User: The target is a GGDEF domain-containing protein from Spiroplasma: MMDNNTLLLIDKNYRGNLNVSLLVIRKIVSYALRDMTEQFFADQIKCRIYEDNFLHIFVSGKVLQAENLPVLAQELYDAIKKELDYTLKIKPKNININFHH
The starting antibody Fv is: VH: QVQLQESGPGLVKPSETLSLTCAVSGYSVTGGYYWGWIRQPPGKGLEWIGSIDNAEDTDYNPSLKSRVTISVDTSKNQFSLKLSSVTAADTAVYYCAGIGRYLFAFDNWGQGTLVTVSS VL: QSVLTQPPSVSAAPGQKVTISCSGSSSNVGLLAVSWYQQLPGTAPKLLIYDNSKRPSGIPDRFSGSKSGTSATLGITGLQTGDEADYYCGTDDSKGAAVFGGGTKLEIK

This is the structural model for those sequences.
Amino acid sequence: MMDNNTLLLIDKNYRGNLNVSLLVIRKIVSYALRDMTEQFFADQIKCRIYEDNFLHIFVSGKVLQAENLPVLAQELYDAIKKELDYTLKIKPKNININFHH
Amino acid sequence: QVQLQESGPGLVKPSETLSLTCAVSGYSVTGGYYWGWIRQPPGKGLEWIGSIDNAEDTDYNPSLKSRVTISVDTSKNQFSLKLSSVTAADTAVYYCAGIGRYLFAFDNWGQGTLVTVSS
Amino acid sequence: QSVLTQPPSVSAAPGQKVTISCSGSSSNVGLLAVSWYQQLPGTAPKLLIYDNSKRPSGIPDRFSGSKSGTSATLGITGLQTGDEADYYCGTDDSKGAAVFGGGTKLEIK
Repeated sequence: MMDNNTLLLIDKNYRGNLNVSLLVIRKIVSYALRDMTEQFFADQIKCRIYEDNFLHIFVSGKVLQAENLPVLAQELYDAIKKELDYTLKIKPKNININFHH
Repeated sequence: QVQLQESGPGLVKPSETLSLTCAVSGYSVTGGYYWGWIRQPPGKGLEWIGSIDNAEDTDYNPSLKSRVTISVDTSKNQFSLKLSSVTAADTAVYYCAGIGRYLFAFDNWGQGTLVTVSS
Repeated sequence: QSVLTQPPSVSAAPGQKVTISCSGSSSNVGLLAVSWYQQLPGTAPKLLIYDNSKRPSGIPDRFSGSKSGTSATLGITGLQTGDEADYYCGTDDSKGAAVFGGGTKLEIK
């Protein structure tokens, strides 16, 4: 959403820097939610880098089936966090989940 | 299950615009897939052209980006490719494909359509 | 001049096994999940392996994948004449571009 070509530094060593685009991050976030499509339909995923390399993720979408929105939000948060850790070994500074109808 | 089918002219004249459409069935084009175009010159390998998602964010192969436009038509459940200023080097089988079930993997492909660039 | 390097061809007899290599860099194969595609003559590519080593439903377990460092490998055991095809590795690079290997032609002799 924000400039997808913006780069996030994910590893720094003596050989140089390893960066990844926000487009890659957004793909990972979208994938993280793949098993929750009966409960939640994500229609917007935004990624931003604030300050010195802090990753913020904003997900907006429709609740399709859930009795407890705070529990659903926590499940979405945990899924995104887990997939980013698995794929890139990174921790976002913030993940914001917004529900709309 | 998701099915993809390419359509468009099989013959395009040099300097004109190659225009192809991919019809999506069994899934909404706005449903969260990355929809891509990949081409294969006869006897050669696969080359990714570009992709578009449900937010209409595009991502193009840097070597082609000045000539490529990918767009979505939600009313027809289709996405499309325009490649401008074509030459004989653009002769290829053009595939539409989707990334949906598996991260970074094209898990659905159309059958492909040959486009020949010739006078 | 594919971004990922594969041998141009491999061959083996029916019933044998082969491996196909895919060499990339720290910004693609070394970073992001590798997929493998089978392209039978005259057909579209078909996904065989995703996430380095996982098989989609319907792909037999004689197809396997692995990754070490910046190199990935497709393994095929129990070779059948129907396995004669071109095989491609693919992944995203760190900027989000999809990249493919040059393809490997498998001949069954």
Where do they meet?

Reply: Mainly along a target helix bearing Leu23, Val24, Arg26, Lys27, Ile28 and Tyr31, and a strand including Leu18 and Ser21. All structures and binding effects here are computed, not measured. Numbering is sequential along each chain. HC and LC mark the antibody's heavy and light chains; unmarked residues are the target's.

User: HC Asp57 hydrogen-bonds to Asn4 and salt-bridges Arg26, while LC Lys95's backbone bonds to Ser21. What consequence does HC p.Asp57Glu + LC p.Lys95Asn have for binding?

Reply: Predicted binding is about unchanged, so the starting design remains the baseline. HC Glu57 loses the salt bridge but still touches both partners. LC Asn95 keeps the backbone bond, which needs no particular side chain.

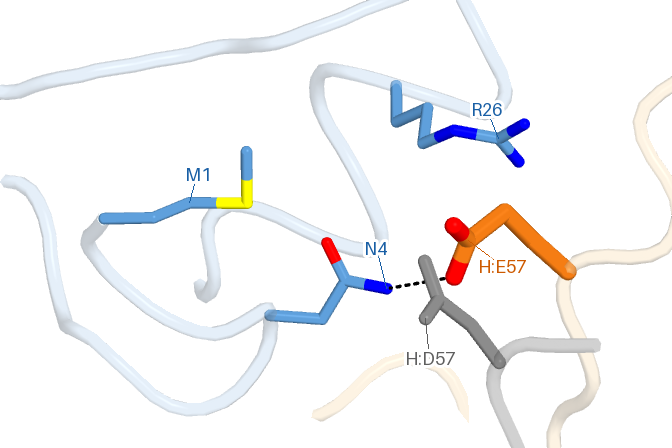
HC p.Asp57Glu near Met1, Asn4 and Arg26, with the old side chain gray, the new orange and target residues blue. These views use one predicted model apiece and draw its polar contacts as dashes; the description keeps to bonds found in a majority of the models.

User: HC Asp53 salt-bridges Arg26, and LC Asp51 hydrogen-bonds to Tyr86. Is HC p.Asp53Asn + LC p.Asp51Lys an improvement or a regression?

Reply: Neither; it is predicted to perform on par. HC Asn53 has no stable contact, and LC Lys51 bonds to Tyr31 instead. The old bonds may be dispensable, or the changes may offset each other.

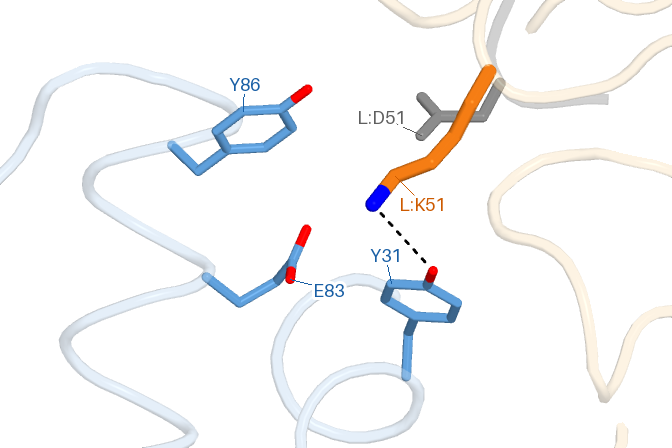
LC p.Asp51Lys near Tyr31, Glu83 and Tyr86.

User: HC Gly31 grazes Phe41, and LC Ser26 grazes Leu18. Suppose HC p.Gly31Asp + LC p.Ser26Tyr is introduced. What happens?

Reply: Little change in binding is expected. HC Asp31 finds no lasting partner, and LC Tyr26 rests against Arg15, perhaps too peripheral to matter.

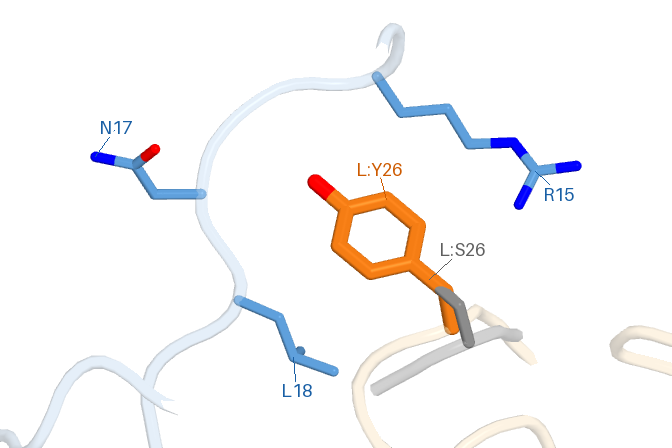
LC p.Ser26Tyr near Arg15, Asn17 and Leu18.

User: LC Leu32 lies against Val24, and HC Asp57 holds Asn4 and Arg26. Would you expect HC p.Asp57Glu + LC p.Leu32Pro to loosen the hold?

Reply: Yes, the predicted hold loosens greatly, and no reliable complex emerges. Since HC Glu57 is tolerated in another pairing, proline is the likelier cause, possibly distorting CDR-L1 and removing hydrophobic contact.

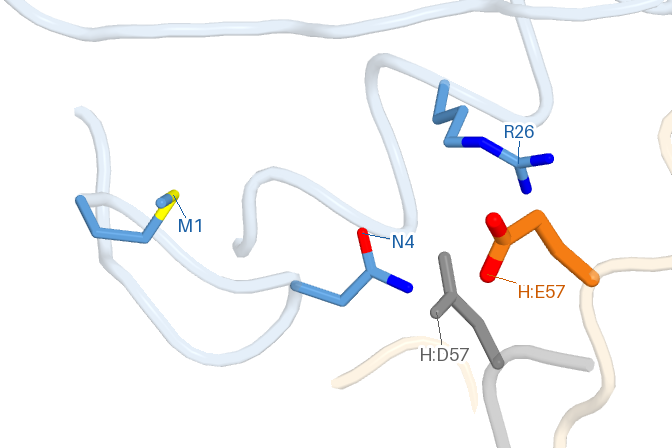
HC p.Asp57Glu in this design, near Met1, Asn4 and Arg26.

User: LC Ser94 pairs backbone to backbone with Ser21. Could LC p.Ser94Leu boost affinity?

Reply: No, it reduces predicted binding. The leucine keeps that bond and adds contact with Leu18, Asn19 and Val20, but HC Asp57 loses its bond to Asn4. Bulk here may disturb the fit elsewhere.

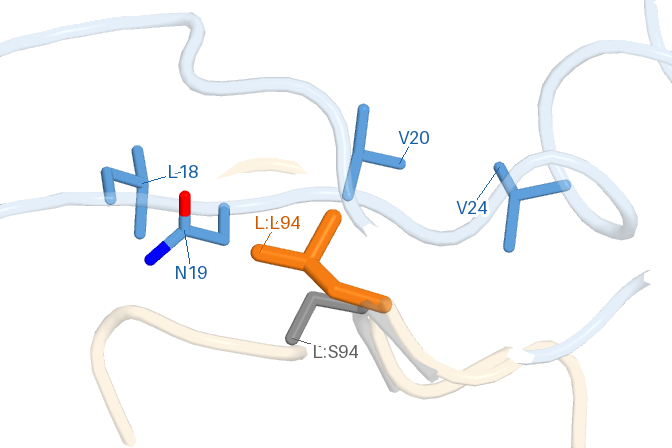
LC p.Ser94Leu near Leu18, Asn19, Val20 and Val24.

User: LC Ser26 only brushes Leu18. What's the effect of LC p.Ser26Gly?

Reply: Neutral, by prediction. Glycine brushes Leu18 too, suggesting this side chain contributes little. The baseline is still the starting design.

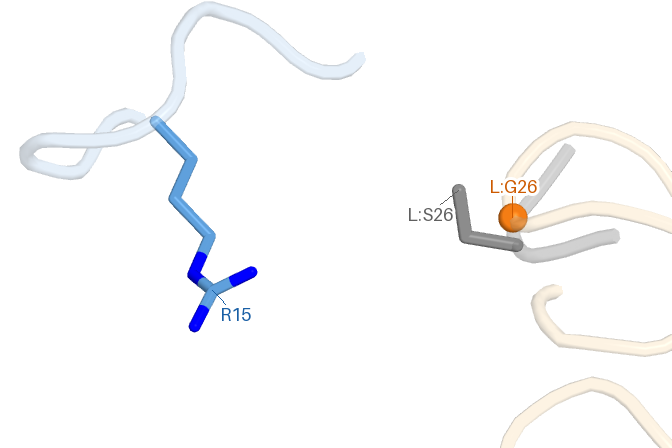
LC p.Ser26Gly near Arg15.

User: HC Tyr34 lies against Leu23 and Lys27 and hydrogen-bonds to Arg26, which HC Asp53 salt-bridges. What does HC p.Tyr34Asp + HC p.Asp53Tyr do to binding?

Reply: Predicted binding becomes stronger, and both swaps enter the baseline. HC Tyr53 takes over the packing against Leu23 and Lys27 and hydrogen-bonds to Lys27, while HC Asp34 has no steady partner. The ring may meet the helix better from its new position, though neither swap is tested alone.

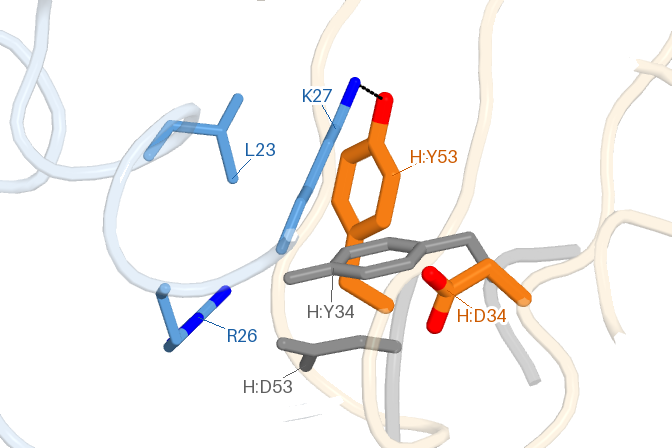
HC p.Tyr34Asp + HC p.Asp53Tyr near Leu23, Arg26 and Lys27.

User: HC Asn54 skims Arg26, and HC Arg101 skims Tyr31 and Arg34. Is HC p.Asn54Arg + HC p.Arg101Ile a step forward or back?

Reply: Neither; modelled binding is similar, and the baseline stays. HC Arg54 hydrogen-bonds to Ser30 but sits near the positive Arg26, so repulsion may cancel the gain. HC Ile101 skims the same two residues as before.

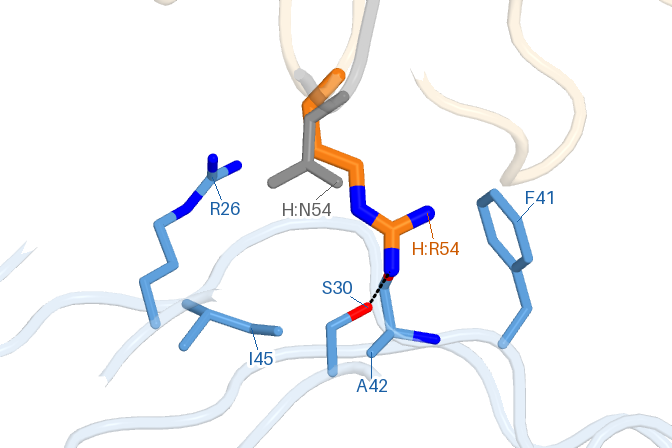
HC p.Asn54Arg near Arg26, Ser30 and Phe41.

User: LC Ser94 now bonds to the backbones of Asn19 and Ser21. Suppose LC p.Ser94Trp goes in. What happens?

Reply: Binding is expected to weaken. Tryptophan leans on Leu7 and Asn19 and keeps the Ser21 bond, but loses the Asn19 bond. As with leucine, a large side chain seems to suit this strand less than serine.

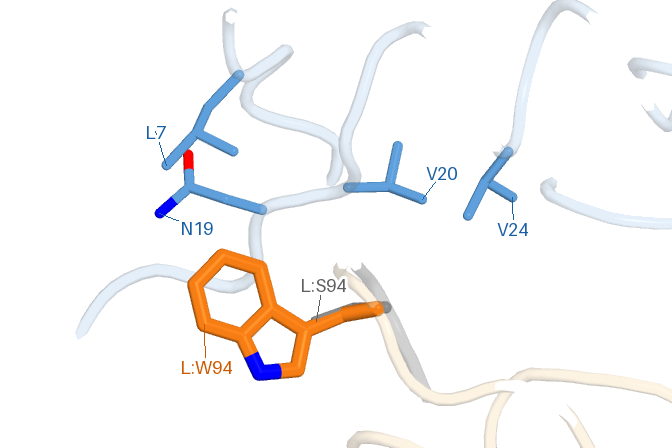
LC p.Ser94Trp near Leu7, Asn19, Val20 and Val24.

User: LC Ser27 grazes Leu18, and LC Asp92 salt-bridges Lys27. Would LC p.Ser27Arg + LC p.Asp92Leu loosen the hold?

Reply: No, the predicted hold tightens, and both swaps join the baseline. LC Arg27 lies along Leu18 and bonds to Asn17's backbone. LC Leu92 packs against Lys27, which now salt-bridges HC Asp34. HC Tyr53 moves from Leu23 and Lys27 to Ser30, and LC Asp51 settles against Tyr86. The gain may come from added packing while Lys27 still has an acidic partner, but the swaps' shares cannot be separated.

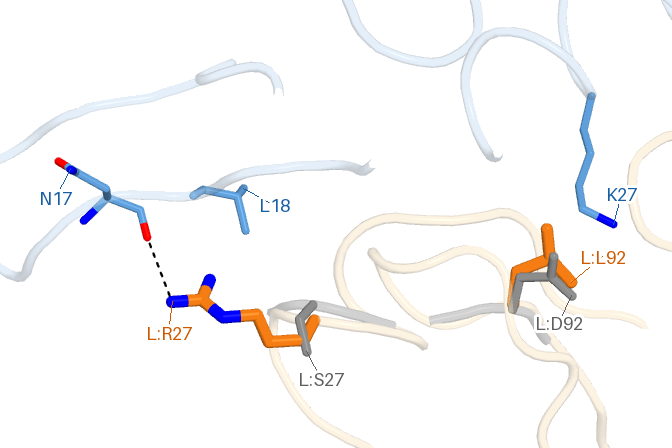
LC p.Ser27Arg + LC p.Asp92Leu near Asn17, Leu18 and Lys27.

User: HC Tyr53 rests on Arg26 and Ser30, and LC Leu32 on Val24. Could HC p.Tyr53His + LC p.Leu32Asp boost affinity?

Reply: No, predicted binding drops sharply, leaving no dependable pose. Placing a charge against hydrophobic Val24 is a plausible cause, although the histidine may contribute.

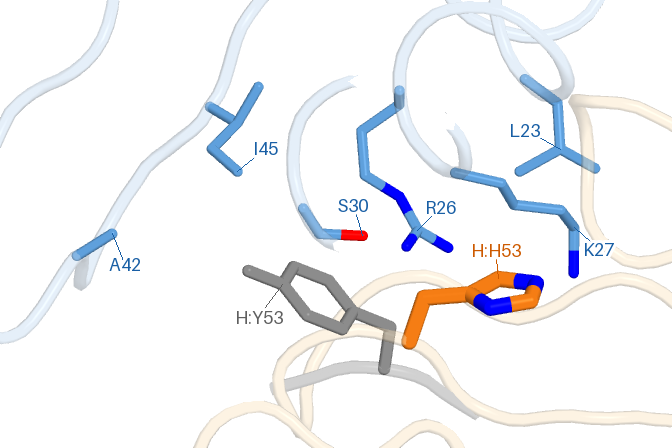
HC p.Tyr53His overlaid on the baseline pose, near Leu23, Arg26, Lys27 and Ser30.

User: LC Gly96 lightly touches Ser21, Leu23, Val24 and Lys27. What's the effect of LC p.Gly96His?

Reply: Negative, and strongly so in the predictions. Histidine only grazes Val24. HC Phe104 gains contact with Lys27 and LC Ser94 with Asn19, but bonds break between HC Asp34 and Arg26, HC Asp57 and Asn4, and LC Lys95 and Ser21. Glycine probably lets CDR-L3 sit close to the helix.

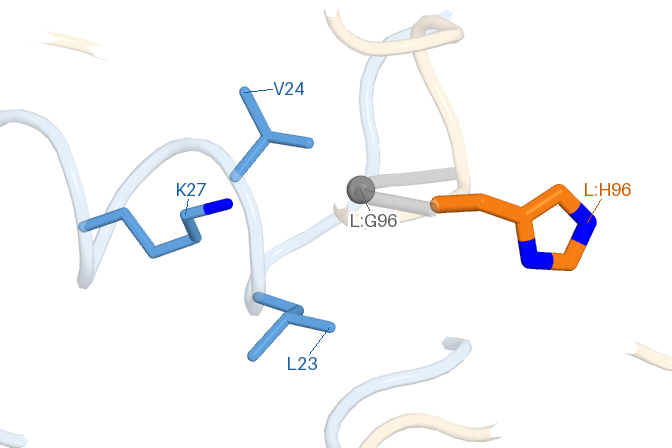
LC p.Gly96His near Leu23, Val24 and Lys27.

User: HC Gly100 brushes Tyr31 and Arg34. What consequence does HC p.Gly100Asp have?

Reply: Computed binding becomes stronger, making this the baseline. The pose shifts, and HC Asp100 bonds to Lys27 through its backbone. HC Arg101 gains a backbone bond to Ser30 and packing against Phe41. HC Tyr53 leaves Arg26 and Ser30 for Leu23, and HC Asp34 loses its Arg26 bridge. The new carboxylate has no evident partner, so the benefit may come from reshaping CDR-H3.

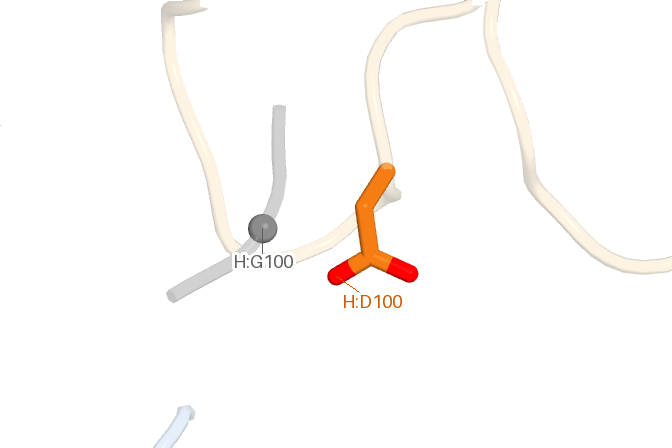
HC p.Gly100Asp, with no target residue close enough to draw.

User: HC Asp34 salt-bridges Lys27, while HC Arg101 engages Ser30, Phe41 and Ala42's backbone. Is HC p.Asp34Ser + HC p.Arg101Glu an improvement or a regression?

Reply: A large predicted regression, with no trustworthy pose to inspect. Serine cannot form the salt bridge, and glutamate cannot donate arginine's side-chain hydrogen bonds, so either loss could matter.

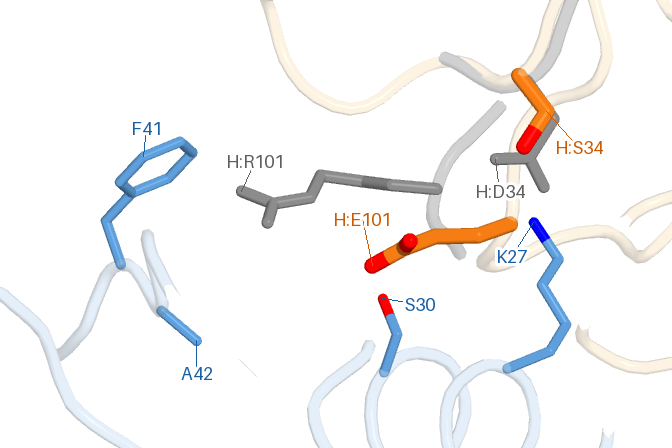
HC p.Asp34Ser + HC p.Arg101Glu overlaid on the baseline pose, near Lys27, Ser30, Phe41 and Ala42.

User: Starting from those same contacts, suppose HC p.Asp34Gly + HC p.Arg101Glu is introduced. What happens?

Reply: Binding is expected to weaken greatly, again without a credible complex. Both designs remove the acid at HC 34 and reverse the charge at HC 101, so the cause remains unresolved.

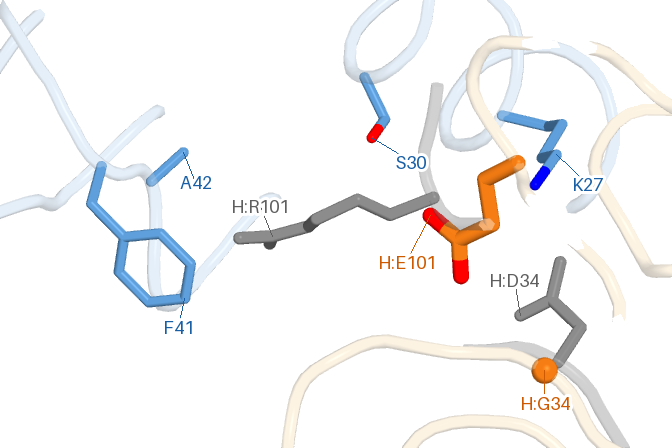
HC p.Asp34Gly + HC p.Arg101Glu overlaid on the baseline pose, near Lys27, Ser30, Phe41 and Ala42.

User: Which design is best overall?

Reply: The one carrying HC p.Tyr34Asp + HC p.Asp53Tyr + HC p.Gly100Asp + LC p.Ser27Arg + LC p.Asp92Leu. It is predicted to bind far better than the start, with a confidently modelled interface: VH: QVQLQESGPGLVKPSETLSLTCAVSGYSVTGGYDWGWIRQPPGKGLEWIGSIYNAEDTDYNPSLKSRVTISVDTSKNQFSLKLSSVTAADTAVYYCAGIDRYLFAFDNWGQGTLVTVSS VL: QSVLTQPPSVSAAPGQKVTISCSGSSRNVGLLAVSWYQQLPGTAPKLLIYDNSKRPSGIPDRFSGSKSGTSATLGITGLQTGDEADYYCGTLDSKGAAVFGGGTKLEIK

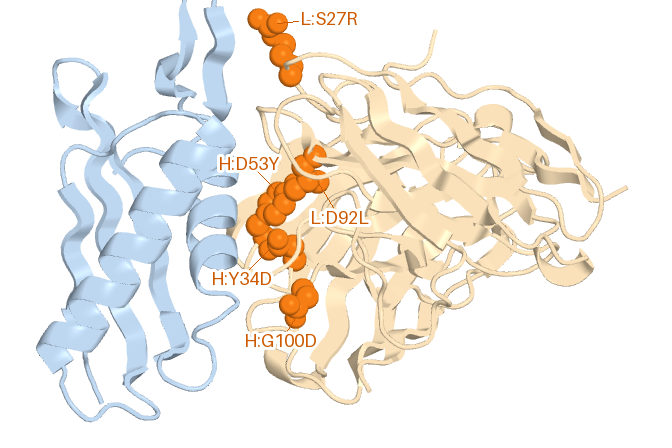
The whole final complex, with the target pale blue, the antibody pale orange and changed side chains as orange spheres.

User: What does this target want from a binder?

Reply: The predictions favor surrounding Lys27 with an acid at HC 34, backbone bonds from HC Asp100 and HC Leu103, and the ring of HC Phe104. They favor hydrophobic cover nearby: HC Tyr53 on Leu23, LC Leu32 on Ile28 and HC Tyr102 around Leu33. HC Asp57 pairs with Arg26, while long arginines at HC 101 and LC 27 reach the target's backbone. Leucine is accepted at LC 92, though it and several other choices are supported only in pairs.

They also favor keeping LC Ser94 and LC Gly96 small. They disfavor bulk there even when it adds contacts and, judging from paired swaps, proline or aspartate at LC 32 and glutamate at HC 101 combined with losing HC Asp34.